# A nanobody against a YCII-related domain-containing protein

The surface covered by this nanobody, on a YCII-related domain-containing protein from Actinomycetes, had two parts. One was helical and mixed aromatic side chains with charged and polar ones. The other was a neighbouring patch of strands, where glycines left the backbone open beside nonpolar side chains.

Target sequence: MPDYVVLFPADSEADWESRSAADRQATFDTDYEFGQRLAARGGAVTGGAGLTPSSQTRTIRRGPEAQPLVTEGPYVETVEQISGFFMVTCDDYDALVEAAEVLVRAHPVVEIRPVAEF

Starting binder: EVQLVESGGGLVQPGGSLTLSCAASGFTVSSYAMAWYRQAPGKKRELVAGITRGGDAYYMDSVKGRFTISRDNAKNSVYLQMNSLRAEDTAVYYCARQNFDGYFGDGNAHWGQGTLVTVSS

Structure prediction before any mutation:
Amino acid sequence: MPDYVVLFPADSEADWESRSAADRQATFDTDYEFGQRLAARGGAVTGGAGLTPSSQTRTIRRGPEAQPLVTEGPYVETVEQISGFFMVTCDDYDALVEAAEVLVRAHPVVEIRPVAEF
Amino acid sequence: EVQLVESGGGLVQPGGSLTLSCAASGFTVSSYAMAWYRQAPGKKRELVAGITRGGDAYYMDSVKGRFTISRDNAKNSVYLQMNSLRAEDTAVYYCARQNFDGYFGDGNAHWGQGTLVTVSS
Repeated sequence: MPDYVVLFPADSEADWESRSAADRQATFDTDYEFGQRLAARGGAVTGGAGLTPSSQTRTIRRGPEAQPLVTEGPYVETVEQISGFFMVTCDDYDALVEAAEVLVRAHPVVEIRPVAEF
Repeated sequence: EVQLVESGGGLVQPGGSLTLSCAASGFTVSSYAMAWYRQAPGKKRELVAGITRGGDAYYMDSVKGRFTISRDNAKNSVYLQMNSLRAEDTAVYYCARQNFDGYFGDGNAHWGQGTLVTVSS
């Protein structure tokens, strides 16, 4: 059964940081519905994580002399930041996409990509 | 070996209360999201409540305001306080260790053996 990553790359951190308990509940409701729709198509959510605010990021990049440079904060300073991801399995990529449509209720953008095979 | 042992089930009248306990061994409960599920006869297992590693609680609408999930890290245990019980709460209740945090769907959770709750007059 193929594996996929489902990413939330464009959540607003202003909205994210202002979340109430009711907002957190609504996100859990949406994610739960996704899992149920995916299960109805023979898939499953197998992993994932929610991420802390981007201010807690450490970025390591290669400097001009190939030296490592470590900075605080995200690589790109925008209001839209990755907030989390799921790992999923599904035999039917189109069915996965259809099940994932509900996630836009909580996430402005949902990106799905198959896991590479080696 | 990972084990989850539920206890505290029993017979209770409508409007009554029960506290379910889940004693965990083989892992530290504070390192995982934990949940309670239930299965009524002839129905599929459904989520009741969950608690994240950070302590955020999640409740299904059918139990919100009546049930409270909690965790005692010192006792390596998870609890479900059930108040204002109704006949439709009759089910086998399962403690579950979730494979990852922030999501309470079935996934690859590790399950206990369950404890029966019967709400009847």

All structures and outcomes here were computed, and none was checked by experiment. Numbering runs sequentially along each chain, without an antibody scheme.

At the start, the binder's CDR2 loop lay against target residues R24, Q25, F28 and D29, while its framework residues L47 and M60 covered the target's Y32. Its CDR3 loop reached the target's D31, V45 to G48, and F86. Each trial mutated the best design so far, called the template, and was compared with it.

Trial 1. The F100H variant's predicted affinity was lower than the template's. In CDR3, phenylalanine had rested along target residues V45 to G48, whereas histidine kept only G47 and G48. The more polar ring may have been a poorer cover for this glycine patch.

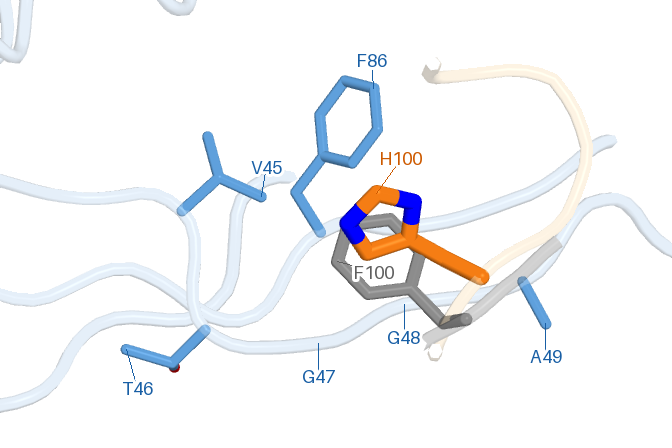
F100H beside target residues V45 to A49 and F86, with the old side chain gray, the new one orange and the target's residues blue. Only one of the repeated predictions is pictured each time, with dashes for its possible hydrogen bonds; only those that persist from model to model count as bonds in the text.

Trial 2. For modelled binding, Y58R+Y59V was very harmful. The binder's Y58 had lain against the target's F28 and hydrogen-bonded to D29, while Y59 made a backbone hydrogen bond with the target's Q25. The variant could not be placed reliably, and neither CDR2 mutation could be blamed alone.

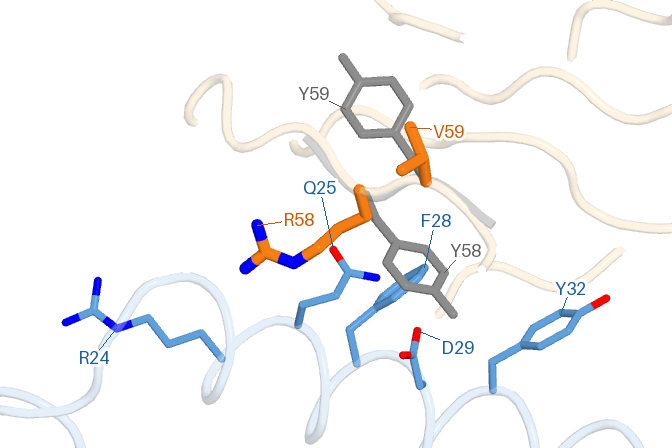
Y58R+Y59V with target residues Q25, F28 and D29.

Trial 3. With Y58L, predicted engagement remained about steady. Leucine gave up the hydrogen bond to the target's D29 but kept F28 and reached Q25, which the binder's K64 now touched too. The new packing may have offset the lost bond in this template, which stayed unchanged.

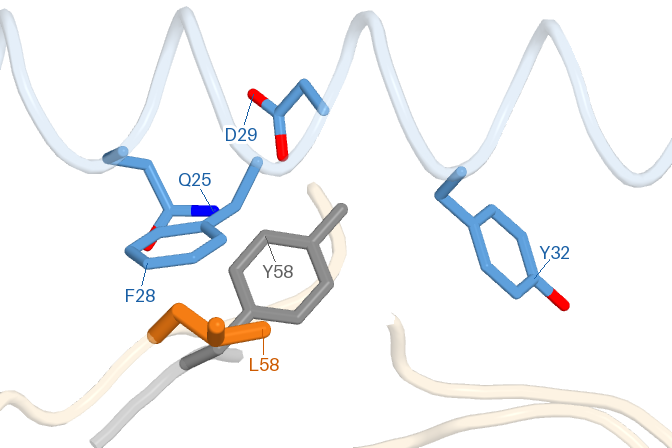
Y58L among target residues Q25, F28, D29 and Y32.

Trial 4. The computed estimate was that F100Y+D101N left binding much the same, so it was not kept. Tyrosine still covered the target's T46 and G47, and residue 101 only grazed the strand before and after. Elsewhere, gains and losses perhaps cancelled: the binder's N108 reached the target's T46, while Y58 exchanged the target's D29 for R24.

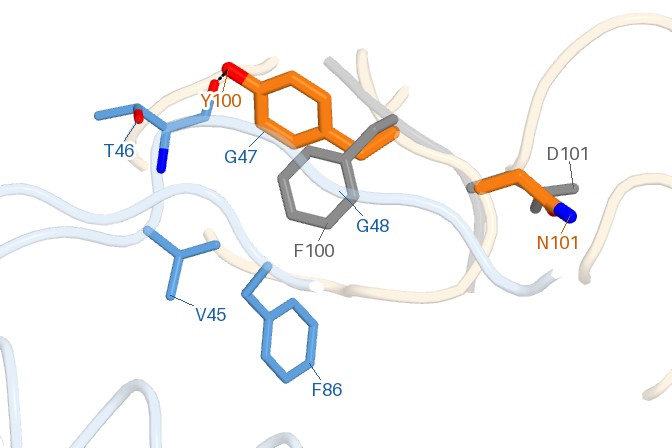
F100Y+D101N near target residues V45 to G48 and F86.

Trial 5. The G102S variant's predicted affinity was far lower. This CDR3 glycine had only brushed the target's F28 and D31, yet serine left no dependable binding arrangement. Glycine fits tight spaces and permits unusual backbone angles, and the loop may have needed either property.

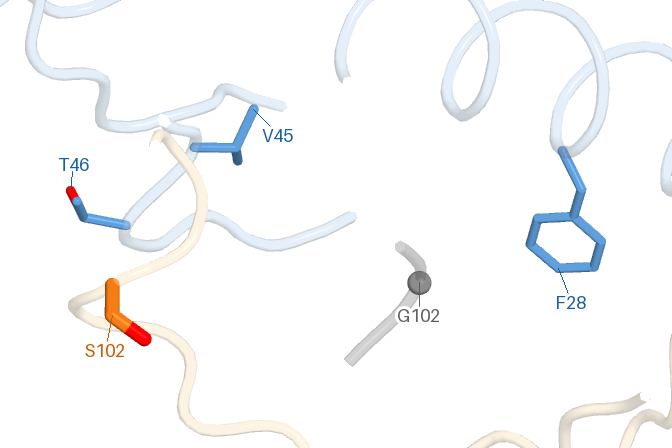
G102S laid onto the template's pose, with target residues F28, V45 and T46.

Trial 6. For predicted binding, D56Y was beneficial, and the variant became the template. The CDR2 aspartate's salt bridge with the target's R24 gave way to tyrosine packing against the same arginine, and the binder's K64 reached the target's Q25. An aromatic ring can lie along arginine's long, flat-tipped side chain, which plausibly made up for the lost charge pair.

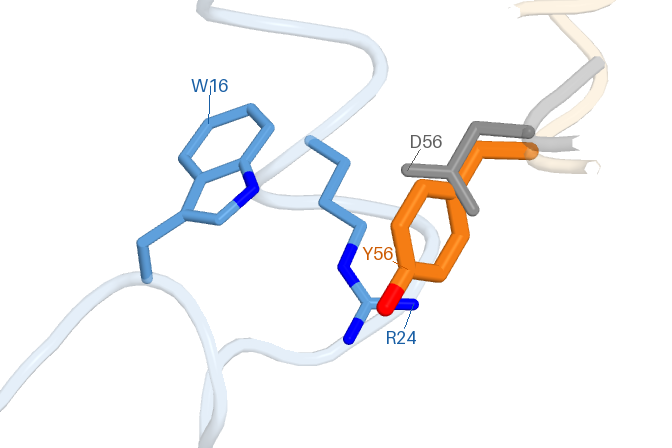
D56Y beside target residues W16 and R24.

Trial 7. With F100I+G107T, modelled engagement intensified, and both CDR3 mutations were carried forward. Isoleucine kept the target's G47 and G48 but let go of V45 and F86, while residue 107 had no lasting contact in either form. Elsewhere, the binder's Y56 gained the target's W16, and its D61 no longer sat near the like charge of the target's D29. Those shifts may have helped, but neither mutation could be credited alone.

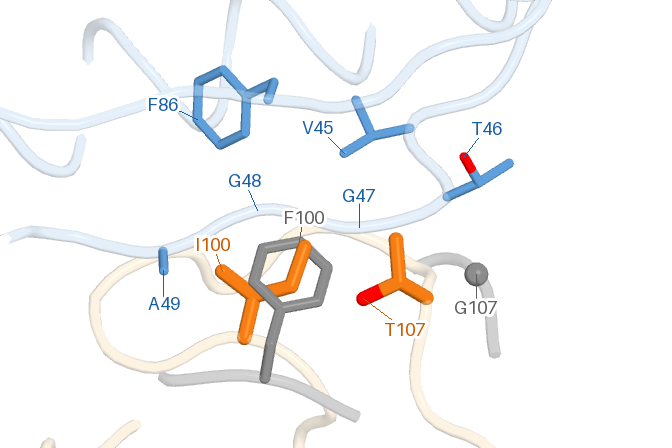
F100I+G107T with target residues V45 to A49 and F86.

Trial 8. Y58L, tried on the new template, was expected to weaken binding. Leucine held the target's Q25 and F28 but lost D29, and the binder's D61 again came near that acid. The binder's L47 and M60 also replaced its T52 against the target's F28. Unlike in trial 3, tyrosine had already reached Q25, so leucine perhaps had less to offer in exchange for the hydrogen bond.

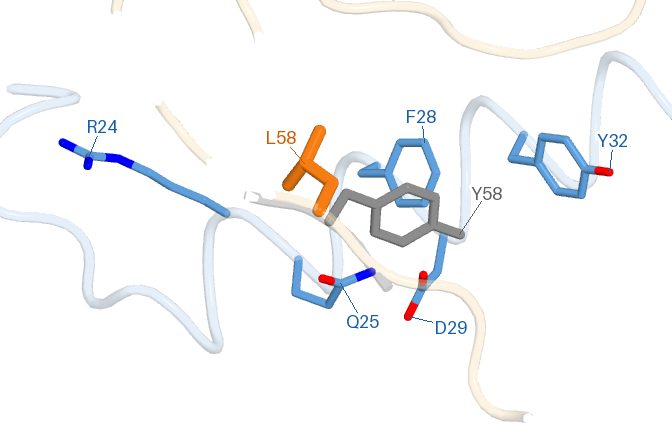
Y58L with target residues R24, Q25, F28, D29 and Y32.

Trial 9. The Y58I+Y59L+I100W variant's computed affinity was far below the template's. Isoleucine lost the hydrogen bond to the target's D29, leucine made a backbone hydrogen bond with its Q25, and tryptophan spread over its V45 to G48. The binder's Y56 and Y103 lost the target's W16 and G35, respectively. Wider coverage of the strand did not rescue this combination.

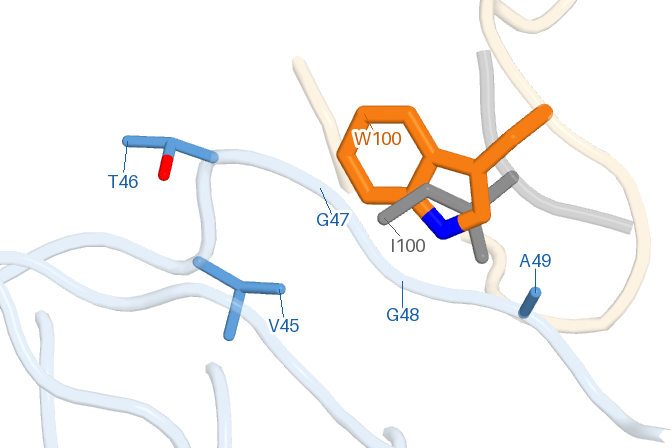
I100W against target residues V45 to A49.

Trial 10. For modelled binding, Y58I alone was harmful. Isoleucine stayed against the target's Q25 and F28 but had no hydroxyl for D29, which the binder's acidic D61 again approached. The drop was smaller than in trial 9, suggesting that one or both of the other mutations there had added to the cost.

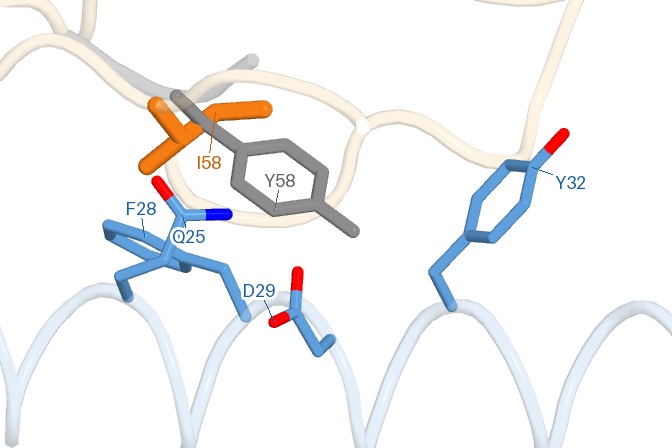
Y58I among target residues Q25, F28, D29 and Y32.

Trial 11. With A57Q+G105V+T107F, predicted engagement faded sharply, and no trustworthy complex emerged. The binder's A57 had skimmed the target's Q25 and F28, G105 had skimmed the target's Y32, and T107 had no stable partner. All three replacements were bulkier, so crowding or a changed loop shape was a possible cause.

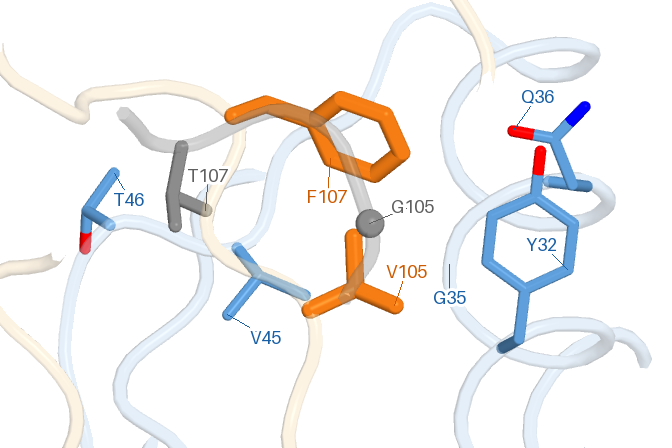
G105V+T107F near target residues Y32, G35, Q36, V45 and T46.

Trial 12. The prediction was that Y56F+Y103D+G105N greatly weakened binding, and the binder's placement became uncertain. Its Y56 had touched target residues W16, R24 and F28, and its Y103 had spanned target residues D31, G35, V45 and F86. Aspartate at 103 would remove that ring and put a negative charge near D31, a plausible penalty that this trial did not isolate.

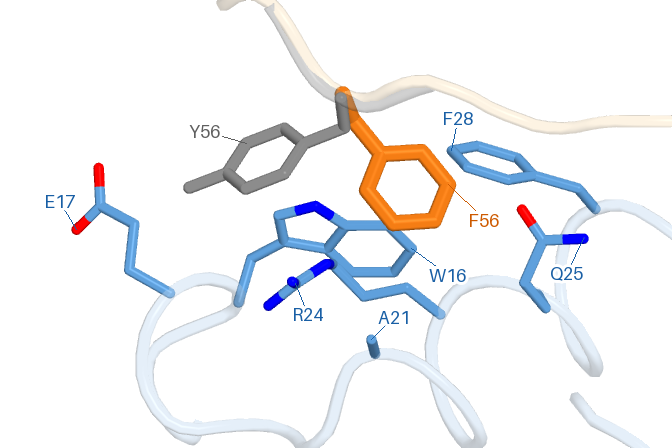
Y56F laid onto the template's pose, with target residues W16, R24 and F28.

Trial 13. The I100Q+T107P variant's expected affinity was much lower. Isoleucine had covered the target's G47 and G48, but the new complex was too uncertain for contacts to be read. Glutamine's polar amide may have suited that patch poorly, or proline may have distorted CDR3.

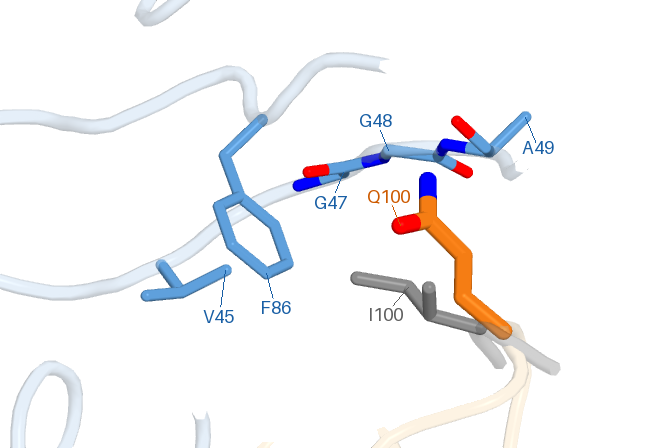
I100Q laid onto the template's pose, with target residues G47, G48 and F86.

Trial 14. For computed binding, Y59F+I100V was harmful. Valine touched the target's G47 and G48 as isoleucine had, and the binder's residue 59 went from light contact with the target's Q25 to a backbone hydrogen bond. These contacts did not explain the decline.

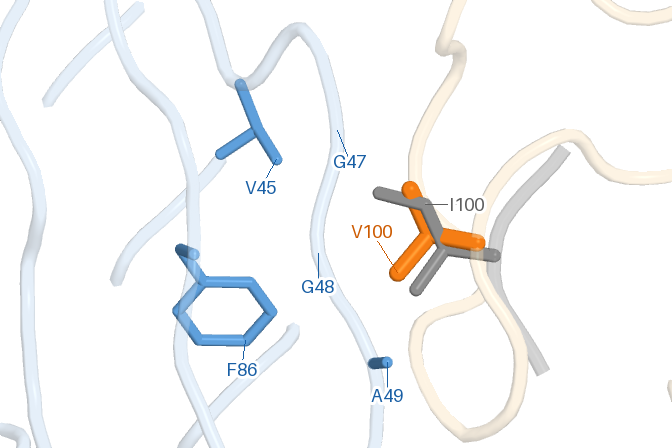
I100V beside target residues V45, G47, G48 and F86.

Trial 15. With Y56I+Y103L, modelled engagement fell steeply, and the binder shifted on the target. Isoleucine kept the target's F28 but lost W16 and R24, while leucine kept the target's D31, V45 and F86 but lost G35. The smaller aliphatic side chains probably filled the space less well than the two rings, though their separate effects were unknown.

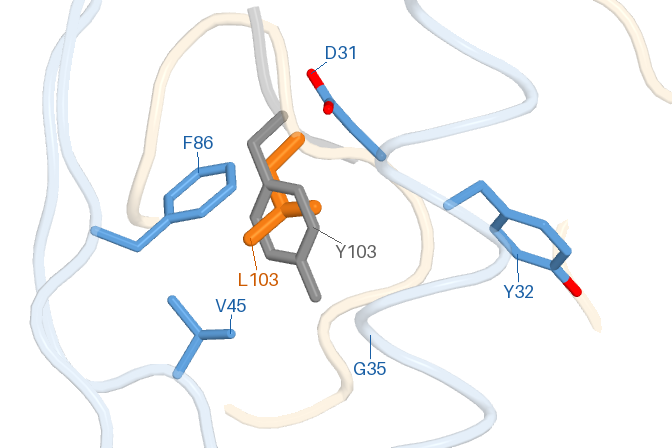
Y103L among target residues D31, G35, V45 and F86.

Trial 16. A33S+Y56D+D106E was predicted to strengthen binding, and all three mutations entered the template. The restored D56 gave up the target's W16 but touched R24 and F28 and regained the R24 salt bridge. The binder's A57 added a backbone hydrogen bond with the target's Q25. E106 only grazed the target's V45, and S33 in CDR1 had no steady contact. Since tyrosine had beaten aspartate in trial 6, the gain may have depended on the accompanying mutations or the altered template.

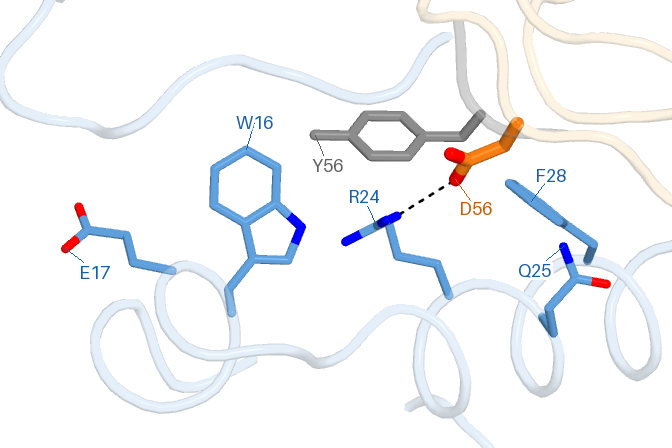
Y56D with target residues W16, R24, Q25 and F28.

Trial 17. The D56A+Y58V variant's predicted affinity was far lower, and no reliable placement was found. Alanine could not form the salt bridge with the target's R24, nor valine the hydrogen bond to its D29. Shortening two side chains that had both lain against the target's F28 probably left CDR2 poorly anchored.

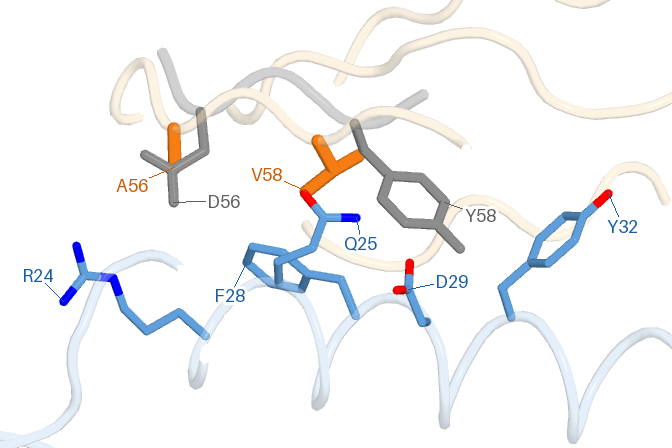
D56A+Y58V near target residues R24, F28 and D29.

Trial 18. For modelled binding, Y58R+F104V was severely harmful, leaving the complex unresolved. The binder's Y58 had held the target's F28 and D29, while F104 had only brushed the target's Y32. Arginine might seem a natural partner for D29, but both variants carrying it fared badly, each with a second mutation that could have shared the blame.

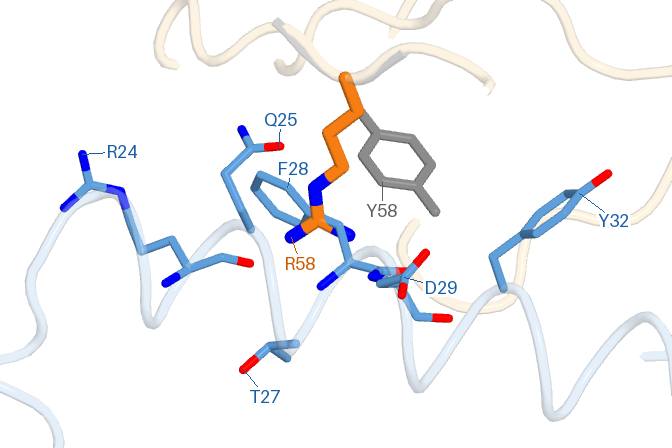
Y58R laid onto the template's pose, with target residues Q25, F28 and D29.

Trial 19. With T52I+Y58T, predicted engagement faded greatly, and the binder had no convincing position. Both original CDR2 residues had leaned on the target's F28. Threonine at 58 retained a hydroxyl but was probably too short to reach the target's D29, and isoleucine at 52 may have disturbed the fit around F28.

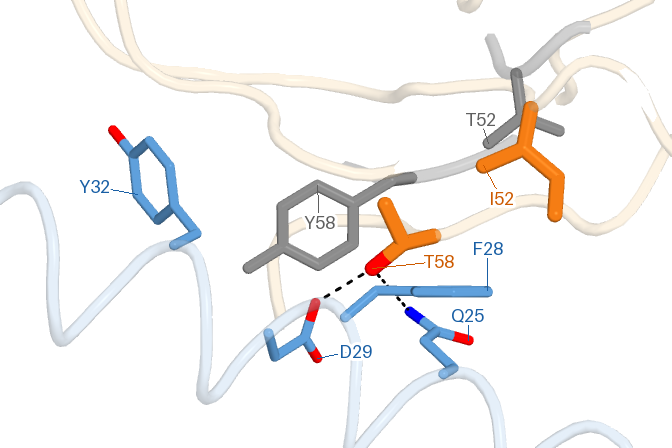
T52I+Y58T beside target residues Q25, F28, D29 and Y32.

The best design came from trial 16. It differed from the start by A33S+F100I+D106E+G107T, with position 56 back at aspartate. Its interface was modelled with confidence, and its predicted binding was far better than the starting binder's.

Final binder: EVQLVESGGGLVQPGGSLTLSCAASGFTVSSYSMAWYRQAPGKKRELVAGITRGGDAYYMDSVKGRFTISRDNAKNSVYLQMNSLRAEDTAVYYCARQNIDGYFGETNAHWGQGTLVTVSS

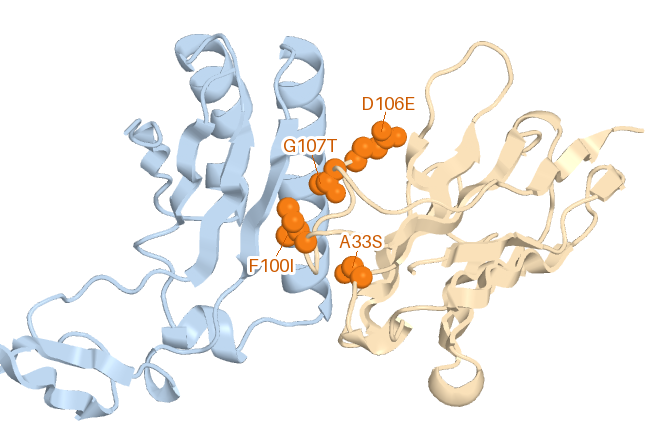
The whole final complex, with the target pale blue, the binder pale orange and the side chains that differ from the start as orange spheres.

On the helical surface, the predictions favored tyrosine at binder position 58, with its ring against the target's F28 and a hydrogen bond to D29. Leucine matched it only in the starting template. Position 56 worked as a partner for the target's R24, either aspartate or tyrosine depending on context. The binder's T52 on the target's F28, its A57 backbone at the target's Q25, and its L47 and M60 on the target's Y32 completed this side.

Toward the strands, the predictions favored a nonpolar side chain at binder position 100 over the target's glycines, isoleucine in the best design, along with glycine at 102 and a tyrosine at 103 spanning helix and strand. They argued most directly against histidine at 100, serine at 102 and aliphatic replacements at 58. Less directly, they argued against removing the ring at 103 and against bringing the binder's D61 close to the target's D29.